Mutating a minibinder against a bacterial YCII-related domain-containing protein

The target was a bacterial YCII-related domain-containing protein: MPFCHVAITAAPDYLTRRAQHRDAHLARLMALRASGFVVGGGPAPDGKTADIFYRVPDPPDIARVVEEDPYFKGGVWTAYTPAVFDQFLEPWRQPPLVIDGSRAATIVEGRAADADMADFALVEARGAGRLLFGGFFPGGRTLAVMASADAAEAVGGLAETGFWEGQSLTARPWLYVL

The starting binder had this sequence: SNFGDGELSEEDKEFLSEIIAALQKYIEENKDSMPPIMLNFLRRLIPVLEMMPKEEILEIISKLFPDNEEFQEILARQ

Folding the sequences together gives this model.
């Protein structure tokens, strides 16, 4: 079953736009997660971007799944970029919905230098509770949702293994809504 | 699912015990010649094995130790 990352750009006035769509948006995401079609989602703390992780049987359907979202129809989301994972480590837990910004995480991106060892490092990190979920795109590009909200700690947990290309690892803050 | 979702079968308990023992033995025999990065990884791996799906353990061991007879004999019984 293919897993897909969707990087989302929000409208500059998203706070105004989202007020009338938020309940429907959240209800839809929770229904999709309950049906196994959403793995997780949330915005950056500044609200200008979001990242949604879908499980779709047929990757061409991802555009329809995103464009049917009340936020897309309502102009809260103005652009999106899908990418299909080559390998994906699913979260072991589906946490409760948190919309007050209190459950922060870090998205770490980079390029694997040793693909098999980087994969094993993510498997270990998930077992230890440091990785929430994530994986690899074709060509070794990594996206890992790390449990720590501290960017240096999140990056350091992968960088210290030596399995990623030097200085390719970057971090960005993320709110783990679902 | 992982091994911790319920009671492990006796076969799965034995598999886990054998893999842990084999990894500890491998580390002890090779720690002075092994790259420090690999040594650190193997030491970190051992405590999380009991929480991992068996299929992930099989894949990791198969890829890390394709030519190690002890690991391959353990894998062959699975």
């Amino acid at each position: 079953m293919p897993f897909c990352h969707v990087a989302i750009t929000a409208a500059p006035d998203y706070l105004t736009r989202r007020a009338q769509h938020r309940d429907a948006h959240l209800a839809r995401l929770m229904a999709l997660r309950a049906s196994g079609f959403v793995v997780g989602g949330g915005p950056a703390p500044d609200g200008k971007t979001a990242d949604i992780f879908y499980r779709v049987p047929d990757p061409p359907d991802i555009a329809r799944v995103v464009e049917e979202d009340p936020y897309f129809k309502g102009g809260v989301w103005t652009a999106y970029t899908p990418a299909v994972f080559d390998q994906f480590l699913e979260p072991w837990r589906q946490p409760p919905l948190v919309i007050d910004g209190s459950r922060a995480a870090t998205i770490v991106e980079g390029r694997a230098a040793d693909a098999d060892m980087a994969d094993f490092a993510l498997v270990e990190a998930r077992g230890a509770g440091r990785l929430l979920f994530g994986g690899f795109f074709p060509g070794g590009r990594t996206l890992a949702v790390m449990a720590s909200a501290d960017a240096a700690e999140a990056v350091g947990g992968l960088a210290e293994t030596g399995f990623w290309e030097g200085q390719s690892l970057t971090a960005r803050p993320w709110l783990y809504v679902l | 699912s992982n091994f911790g979702d319920g009671e492990l079968s006796e076969e799965d308990k034995e598999f886990l015990s054998e893999i842990i023992a084999a990894l500890q033995k491998y580390i002890e025999e090779n720690k002075d010649s092994m790259p420090p990065i690999m040594l650190n990884f193997l030491r970190r791996l051992i405590p999380v094995l009991e929480m991992m799906p068996k299929e992930e353990i099989l894949e990791i061991i198969s890829k890390l130790f394709p030519d190690n007879e002890e690991f391959q004999e353990i894998l062959a019984r699975q």

All structures and effects on binding described here came from computational prediction, not from laboratory measurement.

Bearing the M52W mutation, the binder was predicted to bind less strongly than the starting design. Its loop residue Met52 had rested against target Val123, and with tryptophan there the binder could not be placed reliably. The rigid ring may have been too bulky for a space that suited flexible methionine.

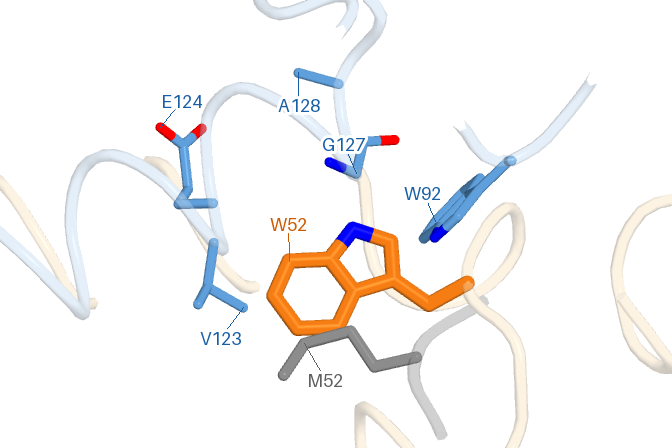
M52W is shown with the old side chain in gray, the new one in orange, and target residues, including Trp92 and Val123, in blue. Only one of the repeated predictions is pictured each time, with dashes for its possible hydrogen bonds; the discussion ignores those that don't recur across predictions.

When M38L was introduced into the current lead, still the starting design, predicted binding held steady. Met38, in the binder's second helix, had touched target Met117, whereas leucine made no consistent contact. Binder Glu56 meanwhile gained contact with target Val123. The mutation was not kept.

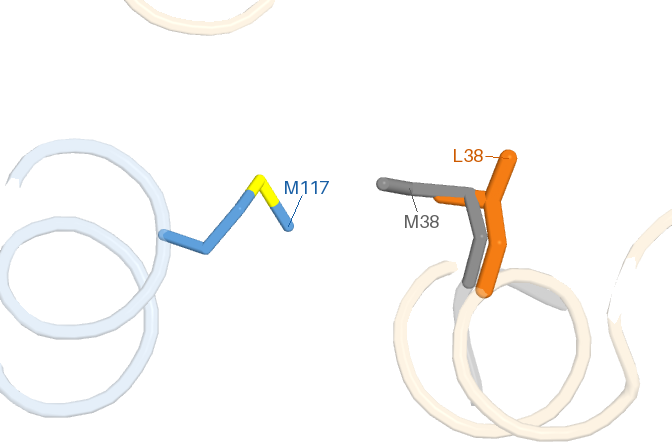
M38L is shown beside target Met117.

Following R44K, computed affinity was maintained. At this position in the second helix, lysine reproduced arginine's contacts with the target, lying against Glu124, forming a salt bridge with Glu160 and sitting near the like-charged Arg130. One long, positive side chain apparently could stand in for another, and the lead kept arginine.

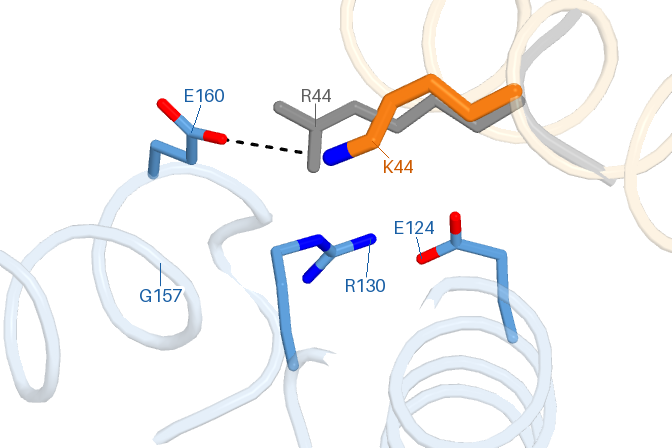
R44K is shown with target Glu124, Arg130 and Glu160.

E56V made for a far worse binder in the prediction. Glu56, in the binder's third helix, had formed a salt bridge with target Arg126, and the valine variant had no dependable binding position. Losing the negative partner for that arginine was the likely cause.

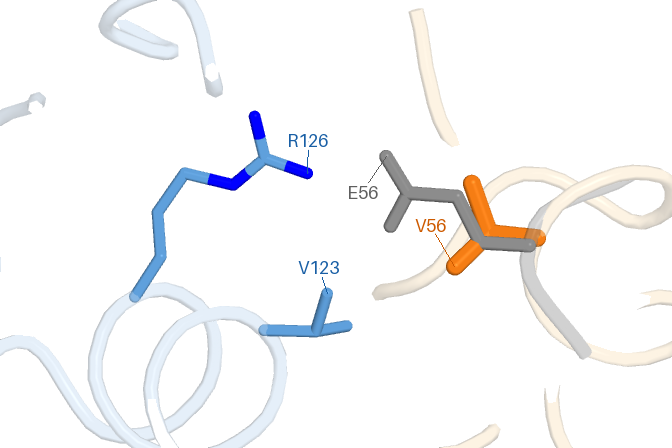
E56V is overlaid on the earlier design's pose, near target Val123 and Arg126.

P53K was expected to raise affinity greatly, and the variant became the current lead. Both proline and lysine at this loop position only grazed target Trp92. Elsewhere, binder Glu56 gained contact with target Val123, while binder Met51 lost its packing against Trp92. These small shifts did not explain so large a gain, though removing proline's backbone constraint may have let the neighboring helices settle better.

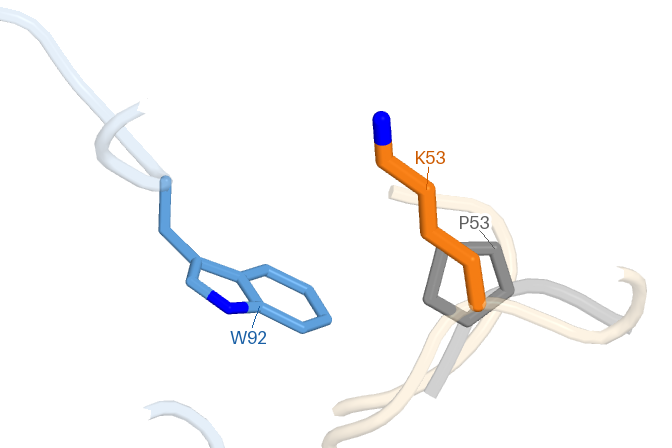
P53K is shown beside target Trp92.

What E56D produced was essentially unaltered predicted binding, so the lead kept glutamate. The shorter aspartate preserved both the salt bridge to target Arg126 and the contact with target Val123. Binder Arg44, Met51 and Met52 lost packing against target Glu124, Gly127 and Val123, respectively, at no evident net cost.

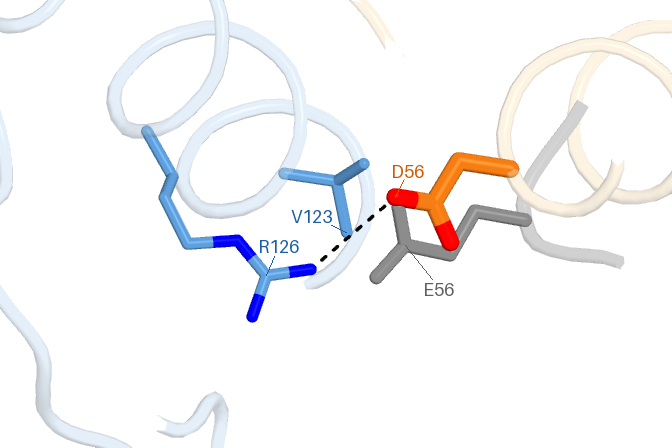
E56D is shown with target Val123 and Arg126.

With E59Y, the binder was predicted to bind more strongly, and this mutation joined P53K in the current lead. Glu59, in the third helix, had placed its negative charge near target Asp119. Tyrosine hydrogen-bonded to that aspartate and kept the contact with target Phe120, so the gain plausibly came from turning a repulsion into an attraction. Binder Arg44 also switched its salt bridge from target Glu160 to Glu124, and binder Met51 regained contact with target Trp92.

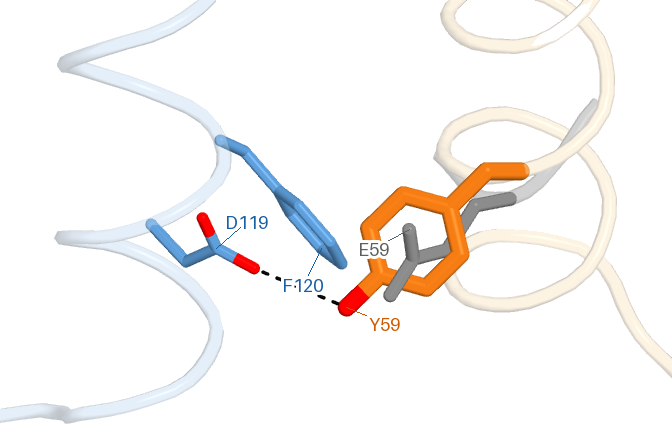
E59Y is shown with target Asp119 and Phe120.

When R44S was introduced into this lead, modelled binding declined sharply. Binder Arg44 had lain against target Glu124 and Thr161, pairing its charge with the glutamate. Serine offers neither that reach nor that charge, and no reliable complex emerged.

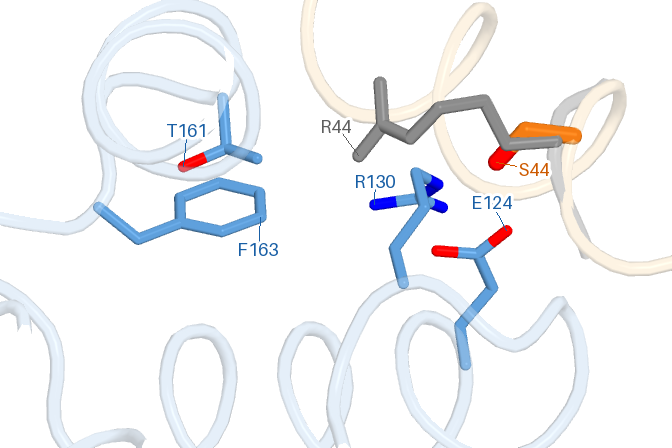
R44S is shown with target Glu124, Arg130, Thr161 and Phe163.

Following R44Q, computed affinity fell far below that of the current lead. Glutamine still touched target Glu124 but lost the salt bridge and the Thr161 contact, and binder Ile37 lost contact with target Gly162. Since lysine had been tolerated earlier, the result suggested that length without positive charge was insufficient.

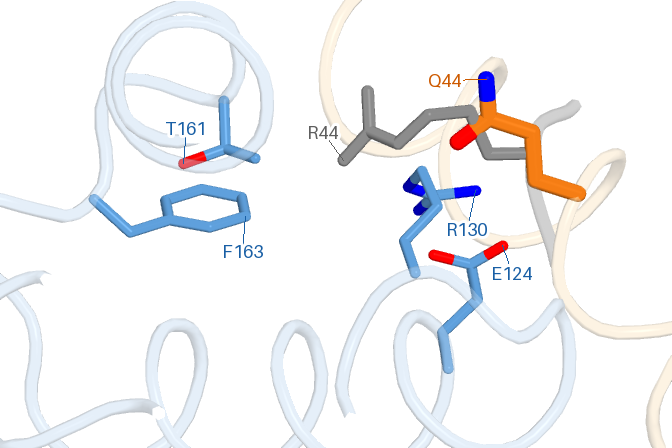
R44Q is shown among target Glu124, Arg130, Thr161 and Phe163.

R44A made for a much poorer predicted binder, with no well-defined position on the target. Alanine generally favors helices, but its methyl group presumably could not replace arginine's interactions with target Glu124 and Thr161.

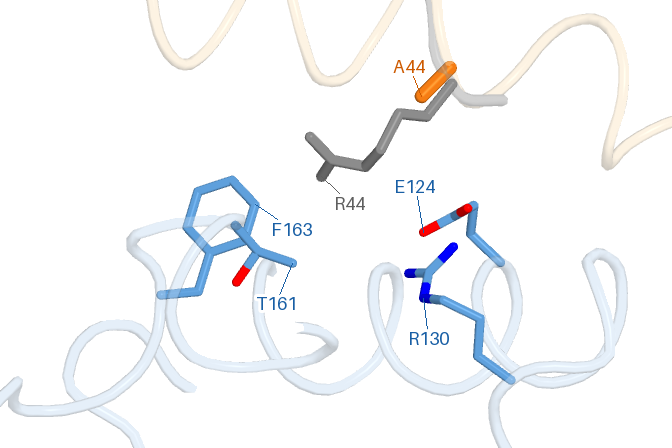
R44A is overlaid on the earlier design's pose, with target Glu124, Arg130, Thr161 and Phe163.

R44G was expected to lower affinity severely, and again the binding arrangement was uncertain. Glycine removed the side chain and may also have loosened the helix. Every neutral replacement tried had eliminated the like charge near target Arg130, yet that relief seemed worth less than the attraction to the nearby glutamates. Arg44 stayed in the lead.

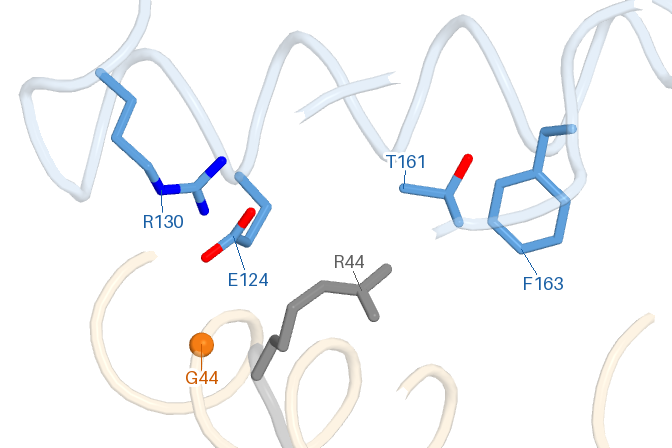
R44G is shown near target Glu124, Arg130, Thr161 and Phe163.

What I60M produced was weaker predicted binding. In the third helix, methionine touched target Phe120 and Val123 just as isoleucine had, so the contacts did not explain the decline. The branched, less flexible isoleucine may simply have fitted this hydrophobic patch better.

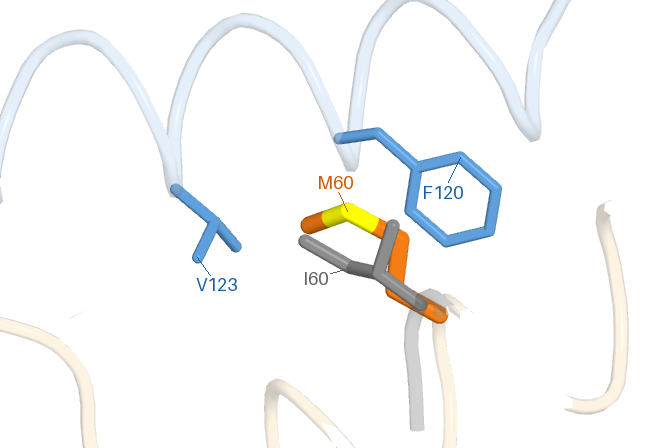
I60M is shown with target Phe120 and Val123.

Bearing E56D, now on top of P53K/E59Y, the binder was predicted to bind more strongly and became the current lead. Aspartate again retained the contacts with target Val123 and Arg126. This time binder Lys53 settled against target Trp92 and binder Tyr59 against target Asp119, while binder Arg44 and Met51 lost packing against target Glu124 and Trp92, respectively. The lead differed from that of the earlier E56D trial only by Tyr59, which suggested that the shorter acid helped in combination with the tyrosine. A neutral mutation can therefore be worth retesting once a neighbor has changed.

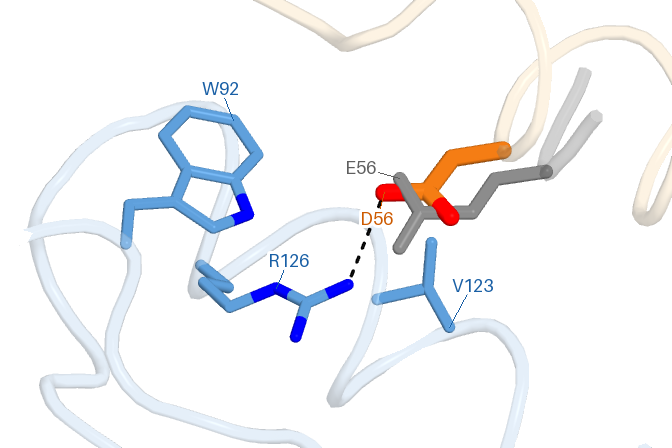
E56D is shown with target Trp92, Val123 and Arg126.

When F41Y was introduced into the current lead, predicted binding declined. Phe41, in the second helix, had nestled among target Met117, Phe120 and Phe163. Tyrosine kept those contacts and added a hydrogen bond to the backbone of Phe120. That bond perhaps failed to repay the cost of moving a hydroxyl from water into hydrophobic surroundings.

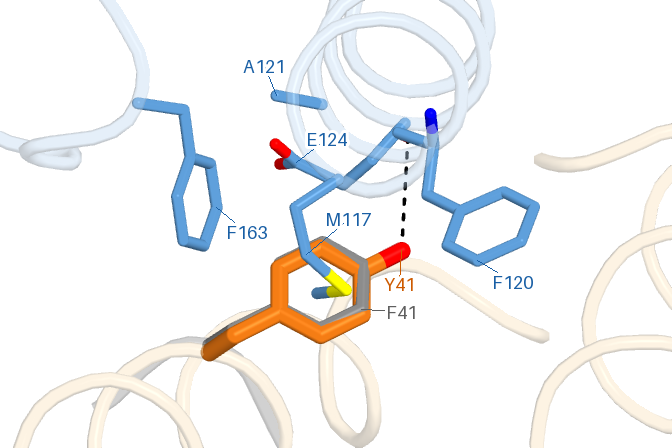
F41Y is shown with target residues including Met117, Phe120 and Phe163.

Following D56Y, computed affinity decreased steeply. Binder Asp56 had touched target Val123 and paired with target Arg126, whereas the tyrosine variant could not be positioned with any certainty. Both small valine and large tyrosine had now fared badly here, pointing to charge more than size as the requirement.

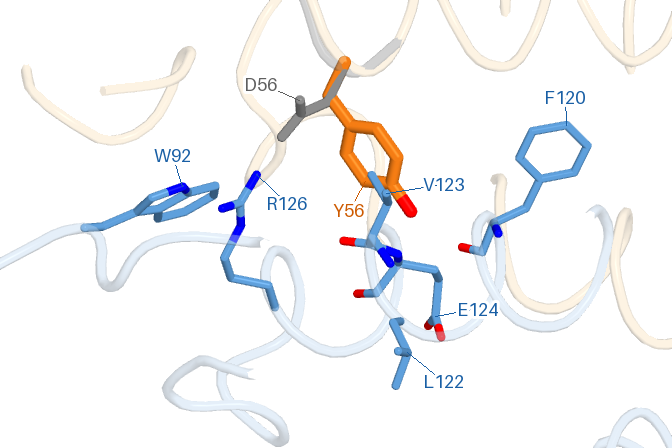
D56Y is overlaid on the earlier design's pose, with target residues including Trp92, Val123 and Arg126.

D5S made for an essentially unchanged binder in the prediction and was not kept. Asp5, in a loop near the binder's N-terminus, had formed a salt bridge with target Arg93, while serine found no lasting partner. A charge pair on a potentially mobile loop may contribute little.

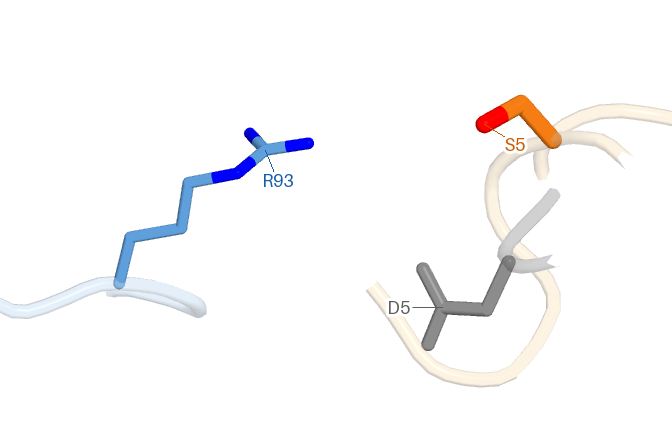
D5S is shown beside target Arg93.

M51Y was expected to leave affinity intact. Met51, at the end of the second helix, had only brushed target Trp92, Gly127 and Ala128, and tyrosine made similarly faint contact with Trp92 and Gly127. The position appeared peripheral, and methionine stayed.

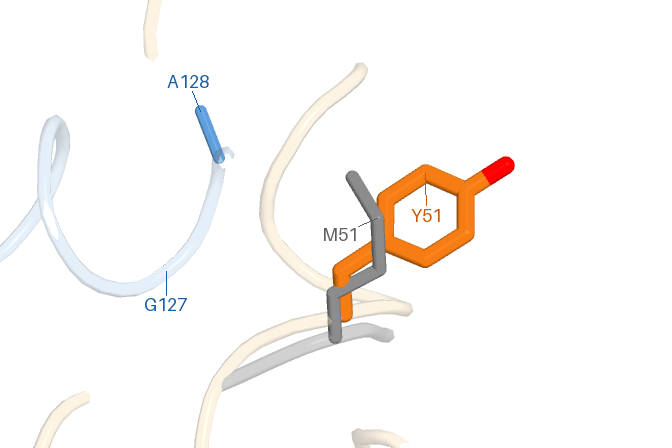
M51Y is shown with target Gly127 and Ala128.

What I60W produced was weaker modelled binding. Tryptophan kept isoleucine's contacts with target Phe120 and Val123 and also reached target Asp116 and Asp119, while binder Phe41 and Leu45 gained packing too. However, binder Tyr59 lost its hydrogen bond to Asp119 and its packing against Asp119 and Phe120. The large ring seemed to have won its contacts by displacing a more useful neighbor.

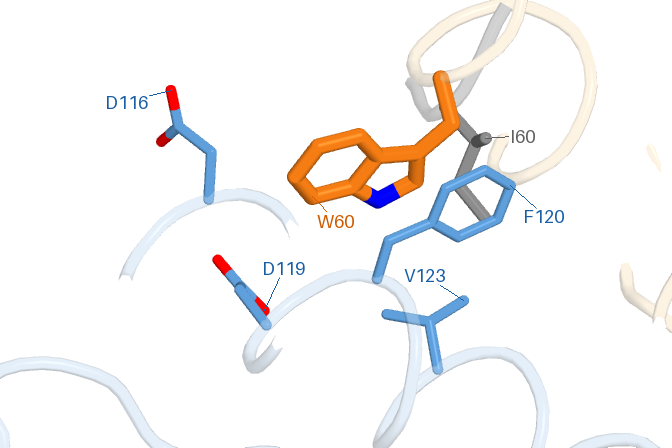
I60W is shown with target Asp116, Asp119, Phe120 and Val123.

The best design overall carried P53K/E56D/E59Y and was predicted to bind far better than the starting design, through a confidently modelled interface. Its sequence was: SNFGDGELSEEDKEFLSEIIAALQKYIEENKDSMPPIMLNFLRRLIPVLEMMKKEDILYIISKLFPDNEEFQEILARQ

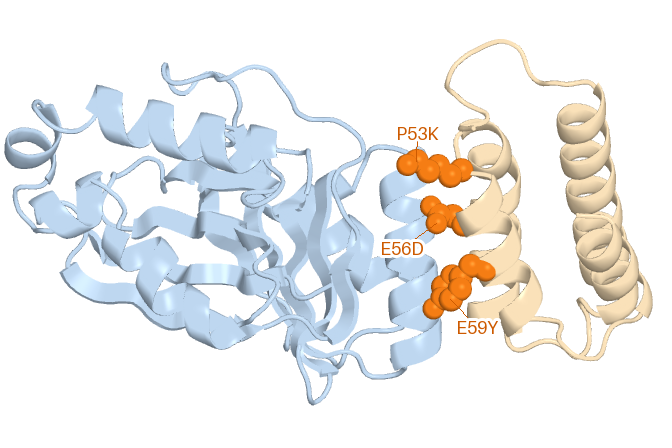
The whole final complex is shown with the target in pale blue, the binder in pale orange and the side chains of P53K/E56D/E59Y as orange spheres.

The predictions favored a binder whose second and third helices covered the target's hydrophobic Met117, Phe120, Val123 and Phe163. Binder Phe41 and Ile60 lay on this patch, joined by Ile37, Met38 and Leu64. Phenylalanine was preferred to tyrosine at position 41, and isoleucine to methionine or tryptophan at position 60.

Around that patch, the predictions favored an acid at binder position 56 for target Arg126, preferably aspartate once Tyr59 was present, and tyrosine over glutamate at position 59, facing target Asp119. Position 44 called for a long, positive side chain near target Glu124 and Glu160, although its salt bridge varied between models and was not evident in the final one. Lysine was much preferred to proline at position 53, for uncertain reasons, while the mutations tried at positions 5, 38 and 51 mattered little. The changes to avoid were removing the charge at 44 or 56, adding a hydroxyl at 41, and placing tryptophan at 52 or 60.